A nanobody against a viral 8-oxo-dGTP diphosphatase

A leucine in the last helix of the target, an 8-oxo-dGTP diphosphatase from a viral metagenome, offers a greasy side chain that two loops of the starting nanobody close around. All complexes described here are computer models, and every binding outcome is a prediction drawn from them.

Target: MKVACGIMFDNANKILMGLRSDKGQNPNFWEFPGGKCEANETLEDCLHREWMEELNLKIKIEKLLHVSKSEDIECYFFIGKILDLGNLHVNVHQYVSFYDIEQLNQIRLFEDDRNIIPLLKN

Starting binder: EVQLQESGGGLVQAGGSLRLSCAASGSISSYNLVGWYRQAPGKQREVVAVINSGGNTNYVDSVKGRFTISRDNAKNTVYLQMNSLKPEDTAVYYCNVFDVYGGGTDEWGKGTLVTVSS

In silico complex, binder last:
């Protein structure tokens, strides 16, 4: 199963993170928003679709940064930018927040997501 | 803007080694992410390895333990040491420099072909 995740910066170079629902699998972790890739879509198309569905946000995908593999799940981490925050609507997550890189070390993340933080530092 | 030139590609038997070099025409110290990407025939370009300015690295799982990325900012050069090569490593390898904070601008090399025969 392939999952696309977005490390997306706002105009102040902060990263948008979503707090997962308190129900379902792996509740109450902060994540780089994304979702499962559907049949016959590219990973980039998947990420665009998931960010529209979950957040109502258009993004510019710059490049693939990292792929992590856990059991039968492959997570594709893309880096890019949010084009306009004016339409932000939180449809899936409990909350979203914008973090500086250093603040990411202080929130509850999946191990694979936490392993990305060193790559993002200057 | 810098220009990147890869070298060190070629034909090699499975199990062999190659070292790729990427020479930049100017300073790469301002690009916090430097990497190697590859594209096999009929496939999309994929990330192989990245290294940041502090020396932190990540690799795609299929090359972990076999490939090593390094950067020498003083020489404006990026390297990829490829050991224990497999036929599935056959691809055009591209060097990339990327500024995460500078609006997402990047520069790509023209690529060097690596062919691994069985």
């Amino acid at each position: 199963m392939k999952v696309a995740c977005g490390i997306m910066f706002d105009n102040a170079n902060k990263i948008l993170m979503g707090l997962r629902s308190d129900k379902g699998q792996n509740p109450n972790f902060w994540e780089f928003p994304g979702g499962k890739c559907e049949a016959n879509e590219t990973l980039e198309d998947c990420l665009h679709r998931e960010w529209m569905e979950e957040l109502n946000l258009k993004i510019k995908i710059e490049k693939l940064l990292h792929v992590s593999k856990s059991e039968d799940i492959e997570c594709y981490f893309f880096i890019g930018k949010i084009l306009d925050l004016g339409n932000l609507h939180v449809n899936v997550h409990q909350y979203v927040s914008f973090y500086d890189i250093e603040q990411l070390n202080q929130i509850r993340l999946f191990e694979d997501d936490r392993n990305i933080i060193p790559l993002l530092k200057n | 803007e810098v220009q990147l030139q890869e070298s060190g590609g070629g034909l090699v038997q499975a199990g062999g080694s190659l070292r790729l070099s990427c020479a930049a025409s100017g300073s790469i110290s301002s690009y916090n992410l430097v990497g190697w990407y590859r594209q096999a025939p009929g496939k999309q370009r994929e990330v192989v390895a990245v290294i940041n300015s502090g020396g932190n690295t990540n690799y795609v799982d299929s090359v972990k333990g076999r490939f090593t990325i390094s950067r020498d900012n003083a020489k404006n050069t990026v390297y990829l040491q490829m050991n224990s090569l497999k036929p599935e490593d056959t691809a055009v390898y591209y060097c990339n420099v990327f500024d995460v904070y500078g609006g997402g601008t990047d520069e790509w090399g023209k690529g060097t072909l690596v062919t691994v025969s069985s």

Residues are numbered sequentially along each chain, without an antibody numbering scheme. The leucine is target L119, contacted by binder L33 in CDR1 and V50 and N58 in CDR2. Beside it runs a target strand carrying K63, L64, L65 and H66, which the binder's framework and all three CDRs reach. Each design is compared with the baseline, the best design so far.

Y101R, in CDR3, is predicted to weaken binding. The tyrosine hydrogen-bonds to the backbone of target L120 and rests against N122. With a flexible, charged arginine there, the binder has no reliable placement, so the ring may help seat this version of the loop.

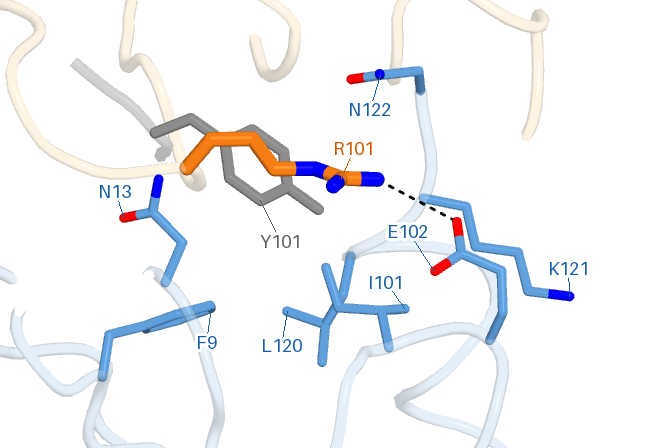
Y101R near target L120 and N122, with the old side chain gray, the new one orange and target residues blue. Dashes in these pictures mark polar contacts in a single prediction; the text goes by what most predictions agree on, which may be fewer bonds.

V100P and D106G, both in CDR3, render the binder less sticky in the prediction. The valine lies against target F9 and I79, while the aspartate only grazes K63. No dependable complex emerges; proline's rigidity or glycine's freedom could disturb the loop.

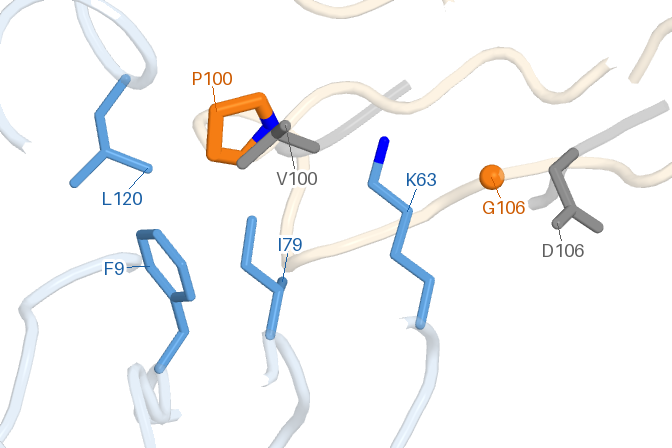
V100P and D106G with target F9, K63, I79 and L120.

Once N32P in CDR1 and F98R, Y101D and G103N in CDR3 are in the sequence, expected affinity is much lower. Binder F98 covers target E62, K63 and I79, and arginine would bring positive charge close to that lysine. The Y101 ring also goes, while N32 and G103 make only faint contacts. The variant's position is uncertain, and no single cause can be assigned.

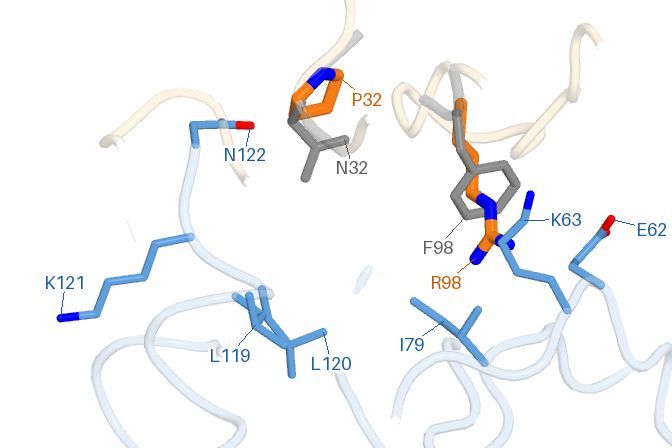
F98R and N32P overlaid on the earlier pose, with target K63, I79 and L119 to N122.

G54R, in CDR2, leaves predicted affinity about as it is. The glycine has no steady partner, whereas arginine lies along target N122 and hydrogen-bonds to its backbone. A bond at an exposed chain end may barely repay the cost of ordering a long side chain. The baseline keeps its glycine.

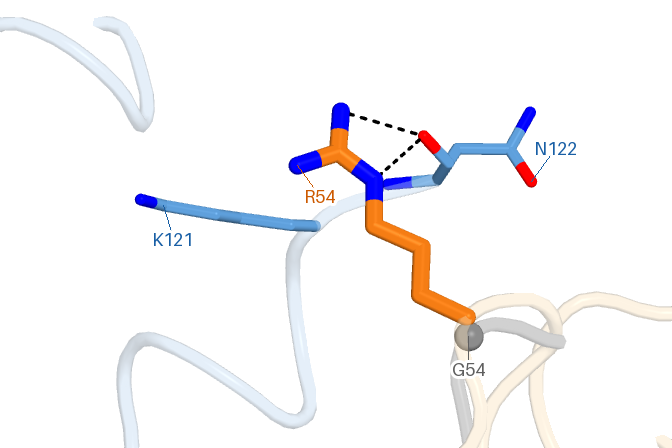
G54R beside target K121 and N122.

With N56D in CDR2 and F98I, Y101H and D106N in CDR3, the binder is modelled to hold the target far more loosely. A charge arrives where binder N56 meets target P118, and the side chains at 98 and 101 both shrink. Lost packing is a plausible cause, but the model settles on no clear arrangement.

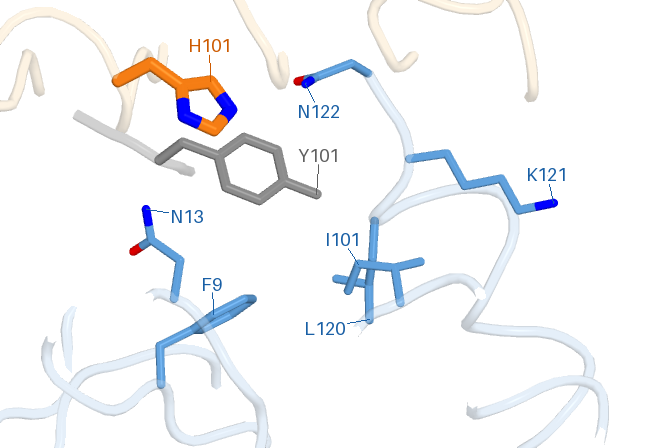
Y101H overlaid on the earlier pose, with target F9, N13, L120 and N122.

N32G, in CDR1, greatly weakens predicted binding. This asparagine only brushes target L119 through N122, yet without it the binder finds no convincing position. Such light contacts do not explain the loss; the asparagine may instead help shape its own loop.

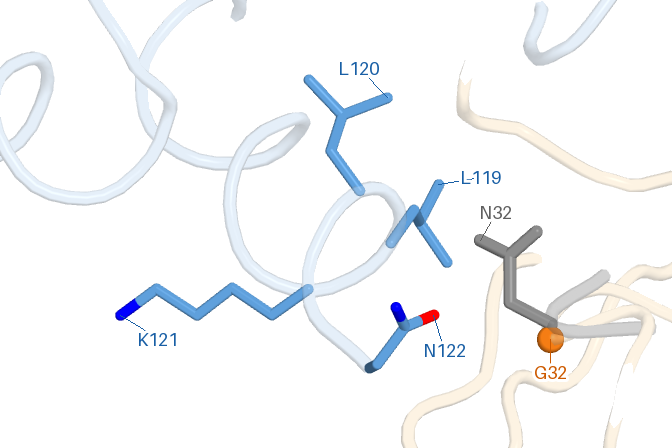
N32G beside target L119 to N122.

N32S, Y59Q, Y101N and D106S, spread over all three CDRs, make the binder much less sticky in the model. Binder Y59 and D106 merely skim target H66 and K63. Replacing N32 and replacing Y101 have each been costly alone, so either may contribute to the poorly defined complex.

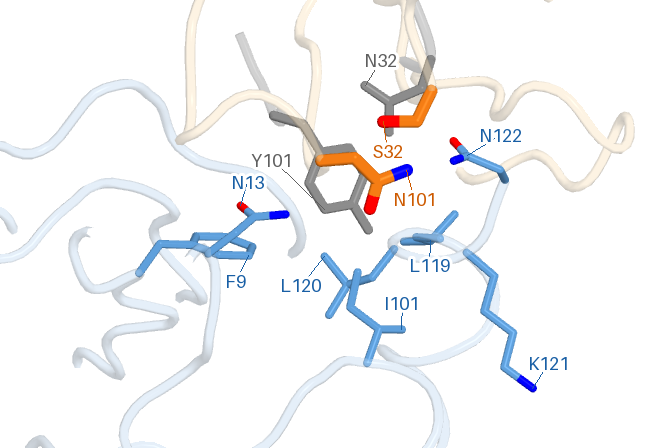
Y101N and N32S with target F9, N13 and L119 to N122.

Once N52Y and S53K are in CDR2, predicted affinity is far lower. Binder N52 hydrogen-bonds to the backbone of target P118, and S53 just reaches N122. A bulky ring probably cannot reproduce that short amide link, and lysine adds charge near target K121. The resulting placement is too unsure to separate these effects.

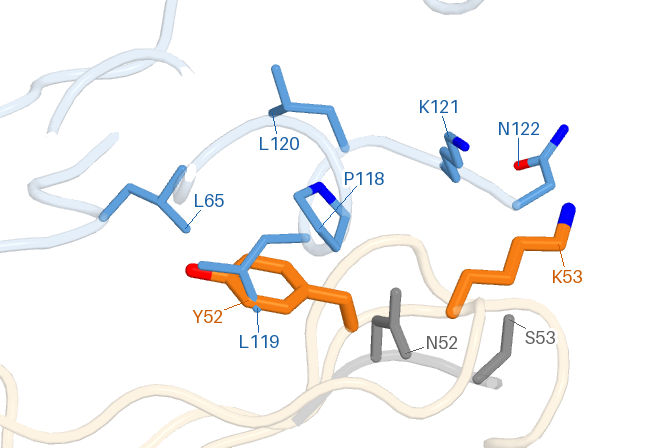
N52Y and S53K overlaid on the earlier pose, with target P118 to N122.

N58A, in CDR2, greatly improves predicted affinity. The asparagine hydrogen-bonds to target H66 and presses against H66 and L119. Alanine gives up the bond but keeps both packing contacts, and binder V50 gains one with target L65. A small nonpolar group probably lets the surfaces settle closer without burying an amide, which shows that a hydrogen bond is not always worth keeping. This design becomes the baseline.

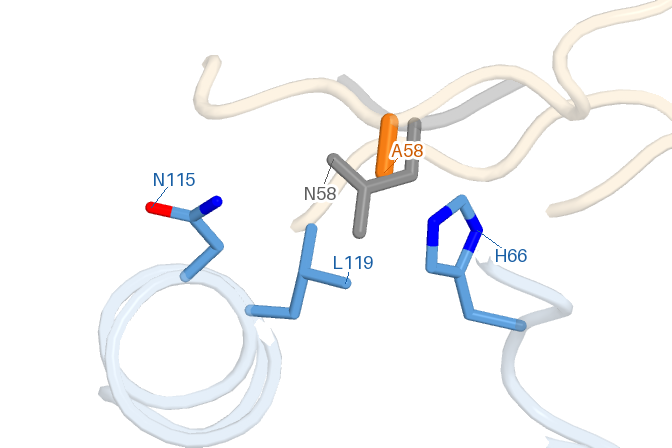
N58A with target H66, N115 and L119.

With N32S, L33N, A58V and Y101D, again spanning the three CDRs, the binder is expected to grip far more loosely. Asparagine puts a polar group where L33 meets target L65 and L119, and valine adds bulk beside H66. Binder N32 and Y101 are lost too, and no trustworthy complex remains to show which matters most.

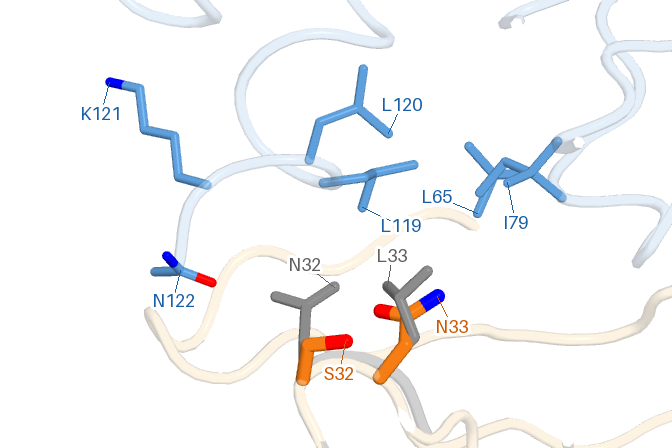
L33N and N32S overlaid on the earlier pose, with target L65, I79 and L119.

L33R and N52Y, in CDR1 and CDR2, sharply weaken predicted binding. Arginine brings a charge to target L65 and L119, while tyrosine displaces an amide that now bonds to the backbones of both P118 and K121. Either could account for the binder's uncertain placement.

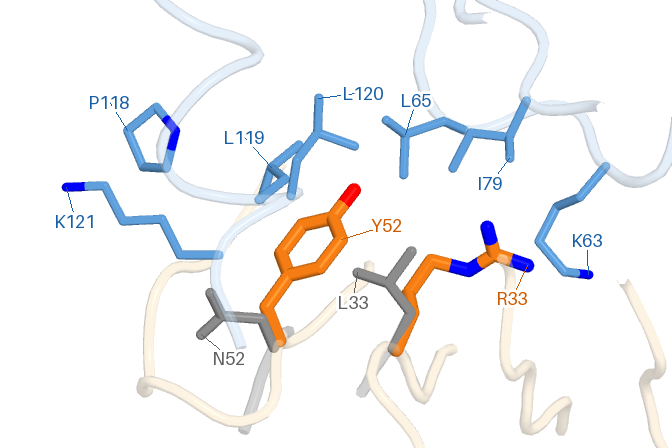
N52Y and L33R overlaid on the earlier pose, with target L65, P118, L119 and K121.

N32Y, L33I, N56R and G104P render the modelled binder much less sticky. Isoleucine preserves the greasy character facing target L65 and L119, but N32 is replaced, a long cation arrives by P118, and proline stiffens CDR3 near E62 and K81. Without a credible complex, the loss belongs to the whole group.

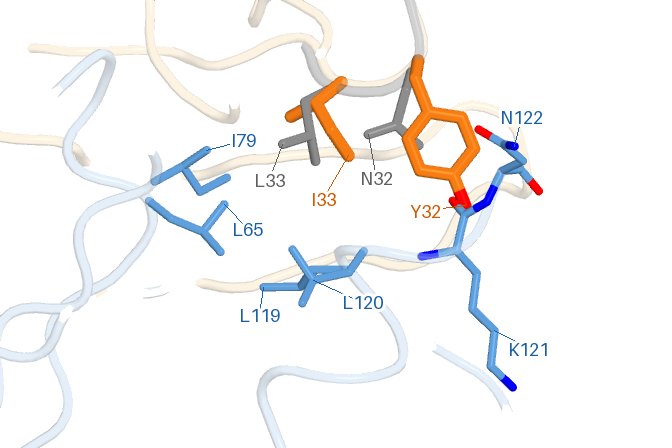
N32Y and L33I overlaid on the earlier pose, with target L65, I79 and L119 to N122.

Once G54R in CDR2 and N96D at the base of CDR3 are in the sequence, expected affinity is higher. Arginine again engages target N122, and aspartate turns a hydrogen bond with target K63 into a salt bridge. Binder N32 gains packing on N122 and V100 on I79 and L120, while Y101 loses its bond to L120. The charge pair is the likelier contributor, given G54R's earlier neutral result, but N96D is never tested alone. Both substitutions enter the baseline.

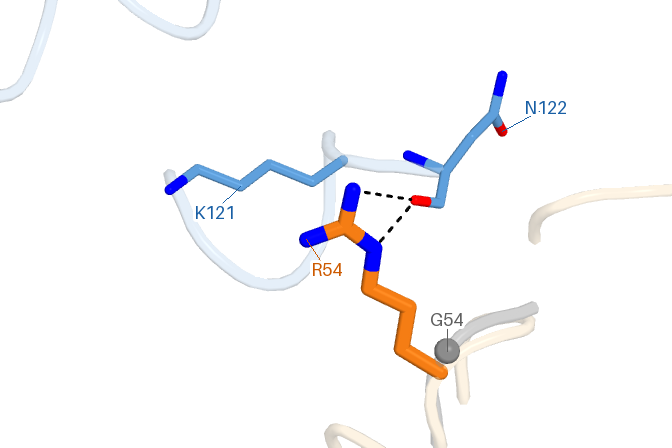
G54R with target K121 and N122.

L33I and V34M in CDR1, S53A in CDR2 and Y101R in CDR3 together improve predicted affinity. Binder residue 33 shifts its contact from target L65 to L119, while M34 and A53 have no steady partners. Arginine keeps the tyrosine's latest packing on target F9 and N13, but loses its contact with target I101 and a backbone hydrogen bond to K81. Binder Y31 takes over from N32 against N122, and V100 leaves F9. These exchanges do not clearly explain the gain. All four substitutions are carried forward, including a Y101R that was unfavorable alone, so its effect may depend on its surroundings.

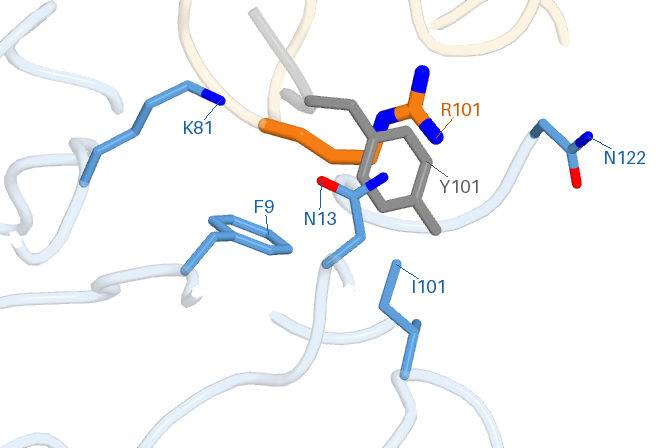
Y101R with target F9, N13, K81, I101 and N122.

With G103L in CDR3, the binder is predicted to bind more loosely. Glycine lightly touches target E62 and K81, and leucine only grazes K81. It probably restricts the loop while finding no greasy partner among these charged residues.

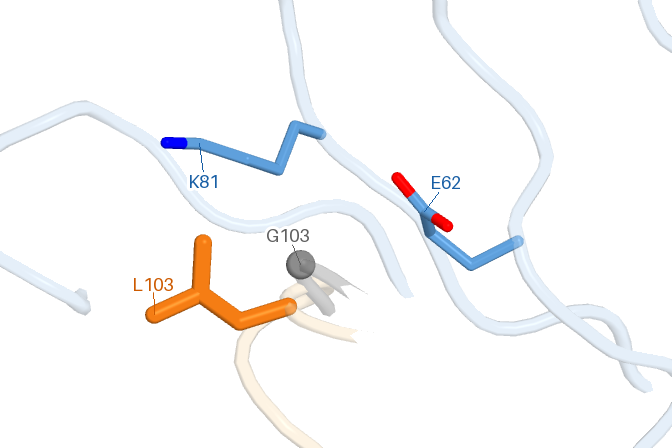
G103L beside target E62 and K81.

Y31R in CDR1 and R101D in CDR3 greatly weaken predicted binding. The new arginine gains a hydrogen bond to target N122 but loses the tyrosine's packing on target I101. The short aspartate leaves F9 and hardly reaches N13. Binder I33, F98 and V100 lose contacts with L119, L65 and I79 respectively, and new packing by V50, D96 and F98 apparently fails to compensate.

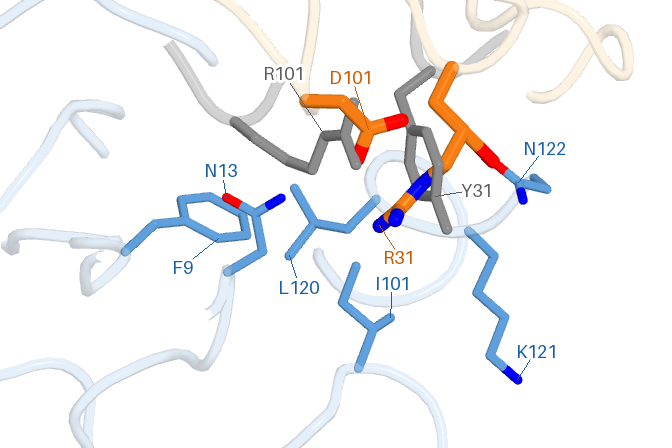
Y31R and R101D with target F9, N13, I101 and N122.

The best design overall carries L33I, V34M, S53A, G54R, N58A, N96D and Y101R. It is predicted to bind far better than the starting nanobody, with a confidently modelled interface.

Final binder: EVQLQESGGGLVQAGGSLRLSCAASGSISSYNIMGWYRQAPGKQREVVAVINARGNTAYVDSVKGRFTISRDNAKNTVYLQMNSLKPEDTAVYYCDVFDVRGGGTDEWGKGTLVTVSS

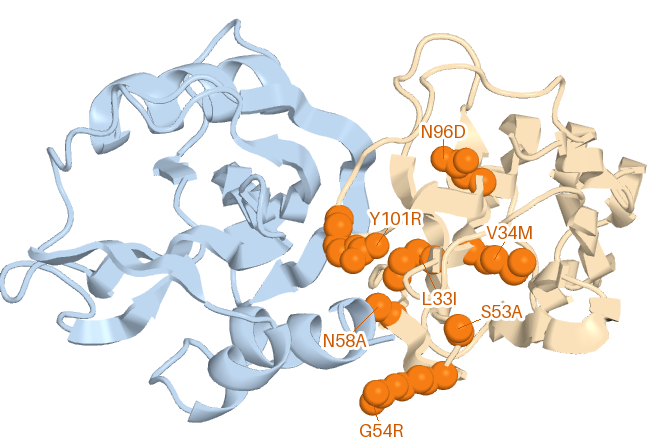
The final complex, with the target pale blue, the binder pale orange and side chains that differ from the start as orange spheres.

The predictions favor a binder that covers target L119, L65, I79 and L120 with nonpolar side chains, here I33, V50, F98 and V100. The clearest single preference is for a small alanine at binder position 58, against target H66 and L119. Around this core, the favored design pairs an acid at 96 with target K63 and bonds to the target's backbone through Y37 at L64, N52 at P118 and K121, and R54 at N122. At the rim, it keeps an aromatic residue at 31 against target I101 and a side chain at 101 long enough to reach F9 and N13.

The predictions also favor retaining binder N32 and G103, despite their sparse contacts. They argue against polar or charged residues at 33, tyrosine at 52, aspartate at 101, replacing F98, and proline in CDR1 or CDR3, although each of these cautions comes from substitutions made in combination.